Biochemist: A glutamine on a helix of the target, a TIGR03067 domain-containing protein from Thermodesulfobacteriota, sits ringed by side chains of our nanobody binder. Numbering runs sequentially along each chain, not by an antibody scheme.

The target: MAAFMKPKRITLWAIMVFCLALMQMAADAAGAQPANFNVIAGKWARIDGNYTLRVEDVTSQGAANVHYFNPGEIHVAENQISTQEGRIKLFVKLQDKGYPGCTYNLLYYPGQDALAGVYYQAALGQTYNVVFVRK

The starting binder: QVQLVETGGGSVQAGDSLTLSCAASERISNFDFLGWYRQVPGKEREPVAALKVSNGNTNYADSVEGRFTISRDNAKNTMYLRMSSLKPEDTAVYYCAAFTLLRGVDLKSYWGQGTQVTVSS

How do they meet?

Structural biologist: Every structure and outcome here is a prediction, with no binding measurements behind it. That glutamine is Q112, surrounded by binder Y37, F99, L107, S109 and W111. In CDR1, binder F33 rests on target I47 and V131, while CDR2 lies along the target loop at I47 and D48. Framework D62 and E65 form salt bridges with target lysines.

Biochemist: The first trial puts L51->V + G104->T + L107->Q into the binder. What happens?

Structural biologist: A large predicted loss. In CDR3, L107 lies against target Y109 and Q112, and G104 grazes target G117, V118 and N129; in CDR2, L51 just brushes target I47. The variant cannot be placed reliably, and no single swap can be blamed. The starting design remains the incumbent, our best so far.

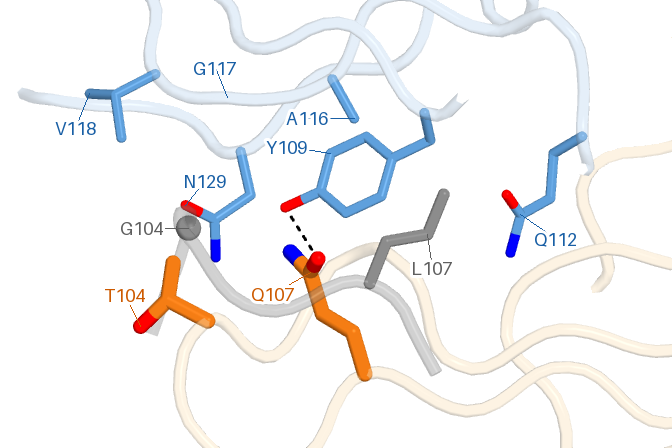
Binder swaps L107->Q + G104->T near target Y109, Q112 and N129, with old side chains gray, new ones orange and target residues blue. Each close-up shows one of several predicted models, with close polar atoms joined by dashes; the text counts only contacts that most of the models share.

Biochemist: What about F33->Y?

Structural biologist: It is predicted to bind far better and becomes the incumbent. Either ring covers target I47 and V131. Elsewhere, binder N55 gains a hydrogen bond to the target's D48 backbone, and binder N57 shifts its bond from that backbone to I47's. The added hydroxyl may subtly reseat the binder, though it has no evident partner itself.

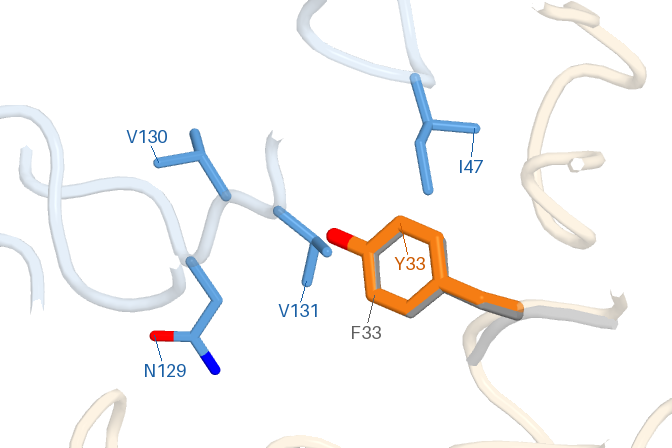
Binder swap F33->Y beside target I47 and V131.

Biochemist: With Y33 carried forward, how does N59->I + L101->M + S109->N fare?

Structural biologist: Predicted affinity is much lower. I59 and M101 keep similar packing, but position 101 loses its backbone hydrogen bond to target N129, and N109 drops serine's bond to target Q112. Binder N55 and N57 also release the target backbone. Those missing polar links may explain the result.

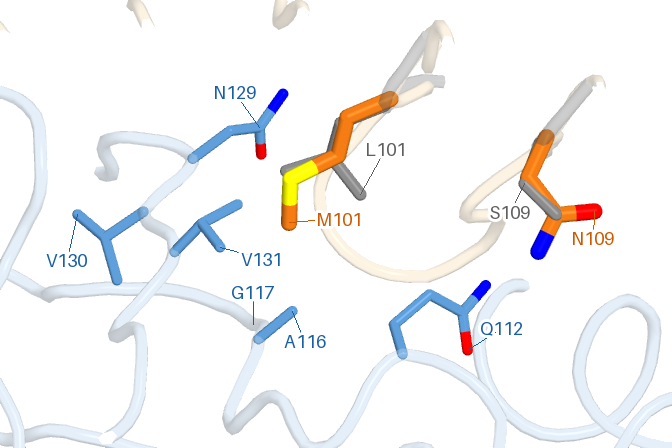
Binder swaps L101->M + S109->N near target Q112, A116 and N129.

Biochemist: And L107->Y alone?

Structural biologist: That is predicted to impair binding severely. Leucine fits against target Y109 and Q112, its backbone hydrogen-bonded to Y109. Tyrosine yields no trustworthy arrangement, so I can only infer that its rigid ring is too bulky here.

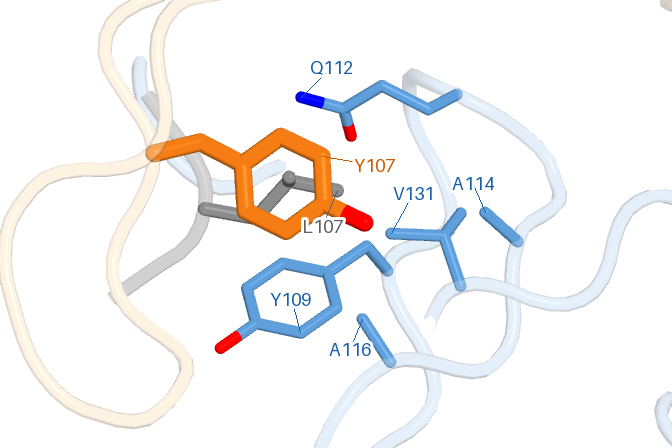
Binder swap L107->Y among target Y109, Q112 and A116.

Biochemist: What comes of N57->R + L101->F + S109->D?

Structural biologist: A large predicted loss. D109 preserves the hydrogen bond to target Q112, but F101 gives up packing with target A116 and the bond to target N129. R57 touches only target D48, and both it and binder N55 lose their bonds to that loop, plausibly loosening CDR2.

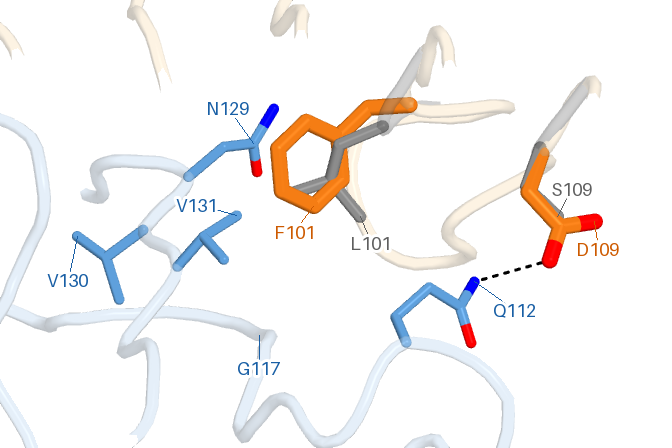
Binder swaps L101->F + S109->D near target Q112, N129 and V131.

Biochemist: How about K52->D + S109->L?

Structural biologist: The pair is predicted to bind far worse, with no dependable placement. Binder K52 lies against target I47 and D48, so aspartate could bring like charges together. Leucine also lacks the hydroxyl that S109 offers target Q112. Either could matter.

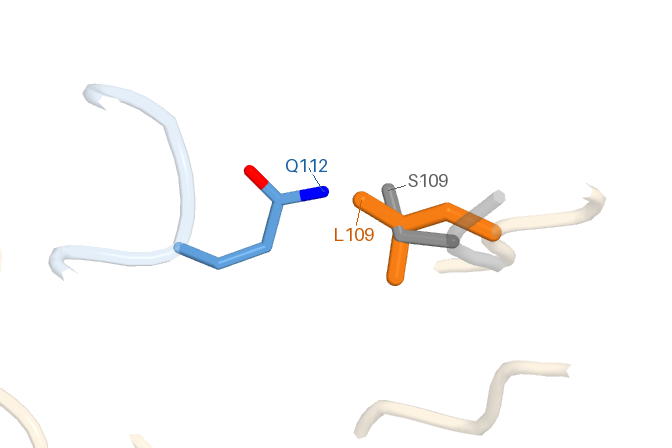
Binder swap S109->L beside target Q112.

Biochemist: And A50->W + N55->H + D106->L?

Structural biologist: Predicted affinity is far lower. Small A50 nestles against target I47 and V133, N55 bonds to the target's D48 backbone, and D106 skims target Y109. Crowding by tryptophan is plausible, but the new contacts are too uncertain to read.

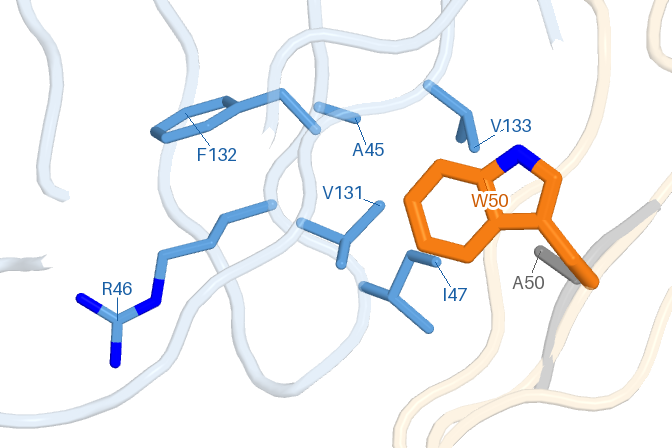
Binder swap A50->W near target A45, I47 and V133.

Biochemist: What does Y33->F + N57->T + G104->Y do?

Structural biologist: It is predicted to impair binding greatly, and no convincing complex emerges. It undoes the favorable tyrosine, replaces the asparagine bonded to the target's I47 backbone, and adds bulk where glycine's backbone bonds to target N129. Their separate costs are unknown.

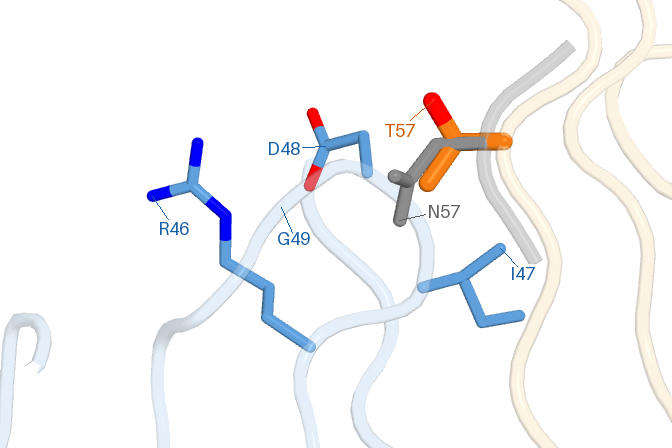
Binder swap N57->T beside target I47, D48 and G49.

Biochemist: And Y33->F + T100->N + L107->F?

Structural biologist: Another large predicted loss. Position 100 makes no lasting contact either way. F107 reaches target A116 and V131 but leaves target Y109. F33 keeps its packing, yet the bonds from binder N55 and N57 that arrived with tyrosine vanish, suggesting that the reversal contributes.

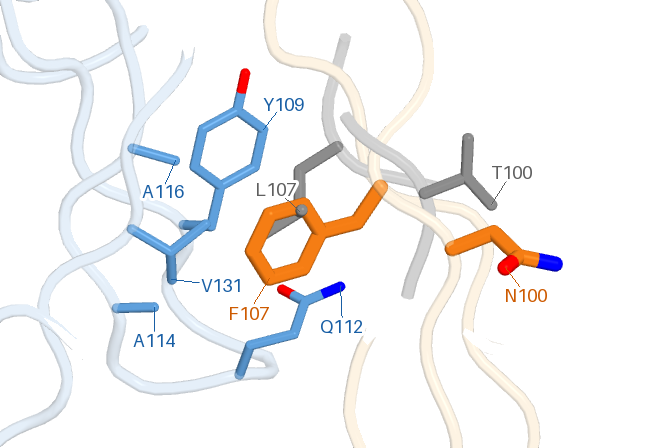
Binder swaps L107->F + T100->N with target Y109, Q112, A116 and V131.

Biochemist: How does Y33->T + N57->M + N59->A compare?

Structural biologist: It is predicted to bind worse than the incumbent. The smaller T33 and A59 still meet target I47 but lose target V131 and A45, respectively. M57 trades a hydrogen bond to the target's I47 backbone for packing along D48 and G49. Thinner coverage of the target's strands may be the cost.

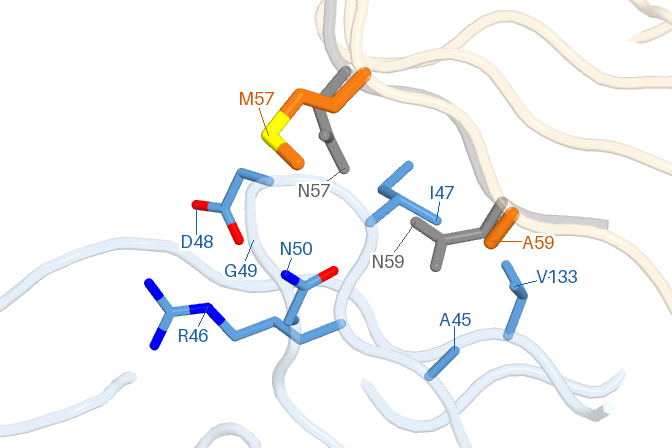
Binder swaps N57->M + N59->A near target A45, I47, D48 and G49.

Biochemist: What about G104->S + L107->F?

Structural biologist: Predicted affinity is much lower. S104 loses glycine's backbone bond to target N129. F107 adds packing with target A116 and V131 but no longer bonds to target Y109, and binder N55 and N57 lose their loop bonds. Extra hydrophobic contact apparently does not compensate.

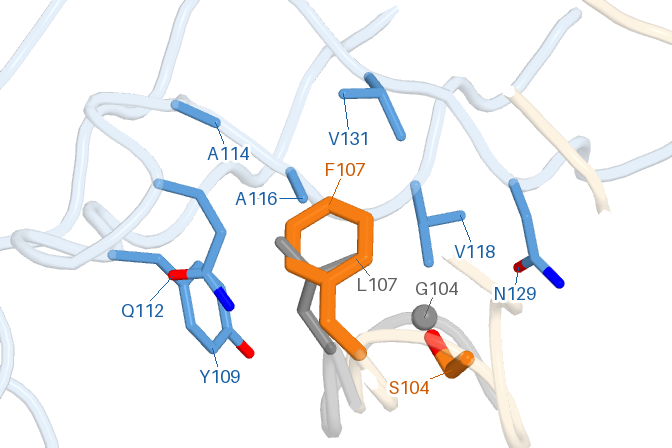
Binder swaps L107->F + G104->S near target Y109, Q112 and N129.

Biochemist: And A50->T + L51->I + L107->I?

Structural biologist: Predicted binding is about unchanged, so the incumbent stays. T50 keeps target V133 but leaves I47, and I51 has no steady partner. I107 retains packing with target Y109 while exchanging Q112 for A116. These modest changes in size seem tolerated, or their effects cancel.

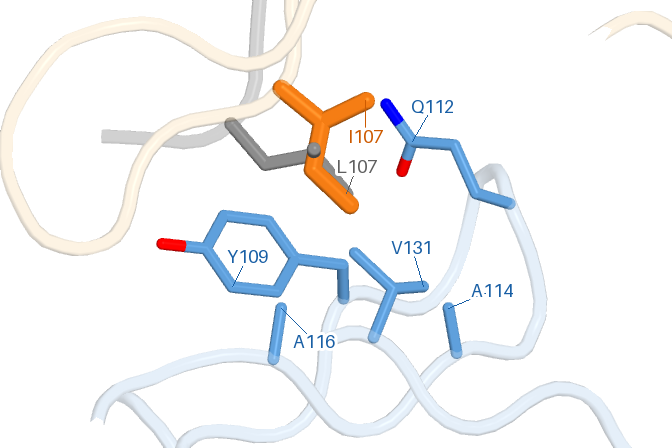
Binder swap L107->I among target Y109, Q112 and A116.

Biochemist: What follows from N57->F + G104->P?

Structural biologist: A predicted gain, giving a new incumbent. F57 forgoes the bond to target I47 and spreads over target D48, G49 and N50, while binder N59 gains a bond to the target's R46 backbone. P104 loses the bond to target N129 and has no steady contact. The flat ring may suit that loop, and proline may stiffen CDR3, but the trial cannot separate them.

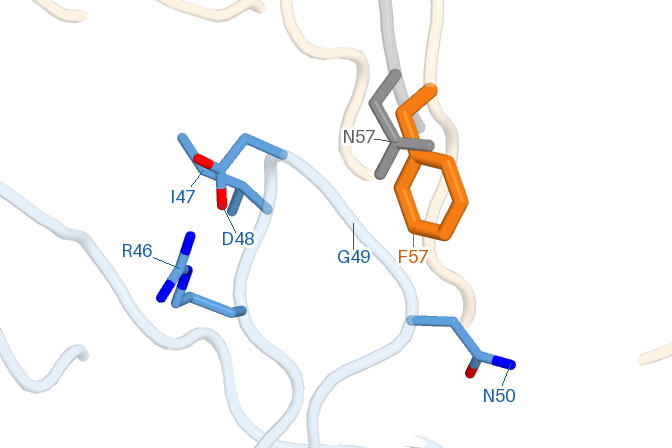
Binder swap N57->F beside target D48, G49 and N50.

Biochemist: From there, what does F57->G + D106->E do?

Structural biologist: It is predicted to bind far worse. Glycine abandons the ring's packing and merely brushes target I47, while the longer E106 loses aspartate's hydrogen bond to target Y109. A new salt bridge from binder K52 to target D48 appears insufficient to offset this.

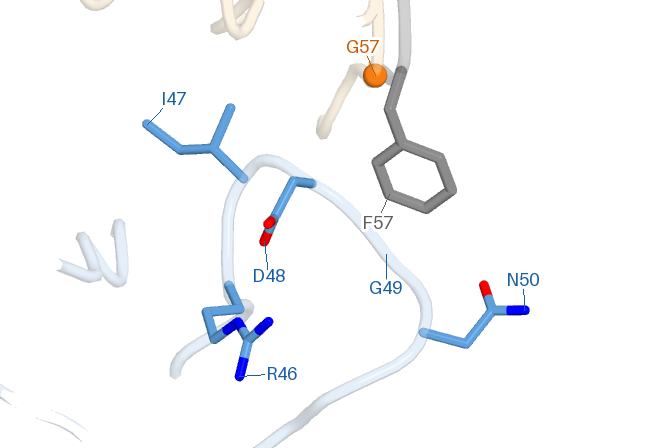
Binder swap F57->G beside target I47, D48, G49 and N50.

Biochemist: And L101->P + V105->T + L107->N?

Structural biologist: Together they are predicted to improve binding and are carried forward. P101 and T105 give up their predecessors' packing around target N129, and N107 keeps target Y109 but leaves Q112 and A116. Binder D106 and S109 lose hydrogen bonds too. However, binder L102 now settles against target Y109 and Q112. I infer that CDR3 rearranges, since the swapped residues' own contacts do not explain the gain.

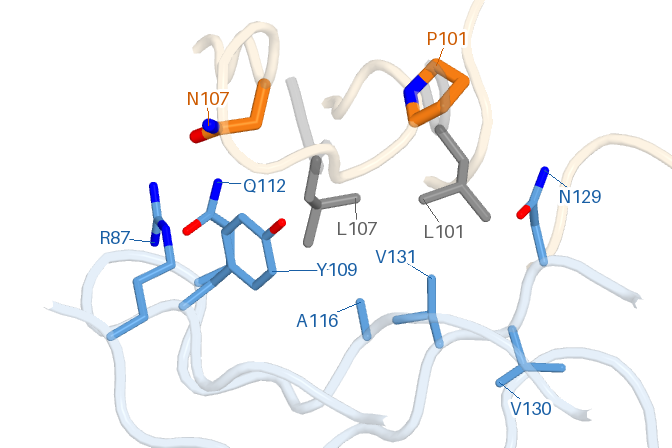
Binder swaps L107->N + L101->P with target Y109, Q112, A116 and N129.

Biochemist: Which design is best overall?

Structural biologist: That incumbent, which is predicted to bind far better than the start. It carries F33->Y + N57->F + L101->P + G104->P + V105->T + L107->N.

Its sequence: QVQLVETGGGSVQAGDSLTLSCAASERISNFDYLGWYRQVPGKEREPVAALKVSNGFTNYADSVEGRFTISRDNAKNTMYLRMSSLKPEDTAVYYCAAFTPLRPTDNKSYWGQGTQVTVSS

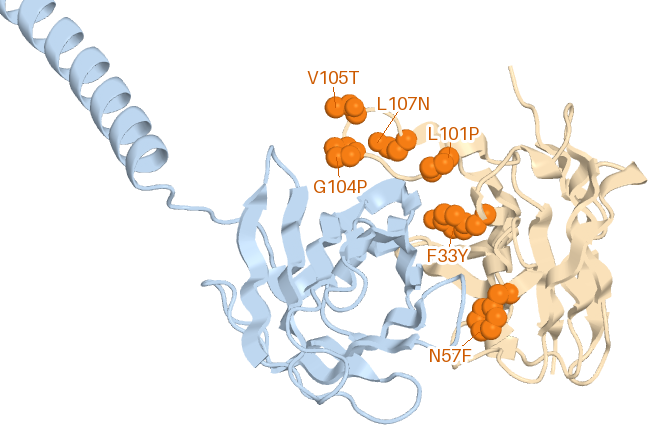
The whole final complex, with the target pale blue, the binder pale orange and side chains that differ from the start as orange spheres.

Biochemist: So what does this target want from a binder?

Structural biologist: The predictions favor tyrosine at binder position 33, over target I47 and V131, the only gain traced to a single swap. Along the target loop from I47 to N50, they favor a combination of aromatic F57, the long K52 side chain and hydrogen-bonding N55, with a small residue at 50 against target V133.

In the favored CDR3, hydrophobic L102 covers target Y109, Q112, A116 and V131, and compact N107 flanks target Y109. Prolines at 101 and 104 may shape this loop, with P104 now resting on the target's own L107 and bonding through its backbone to target R87. Binder Y37 and F99 still hold target Q112, and acidic D62 and E65 pair with target K135, though no trial tests those four.

The predictions argue against an aromatic ring at binder 107. Less certainly, because these swaps come in groups, they disfavor tryptophan at 50, an acid at 52, glycine at 57, and surrendering hydrogen bonds to the target loop without adding packing there.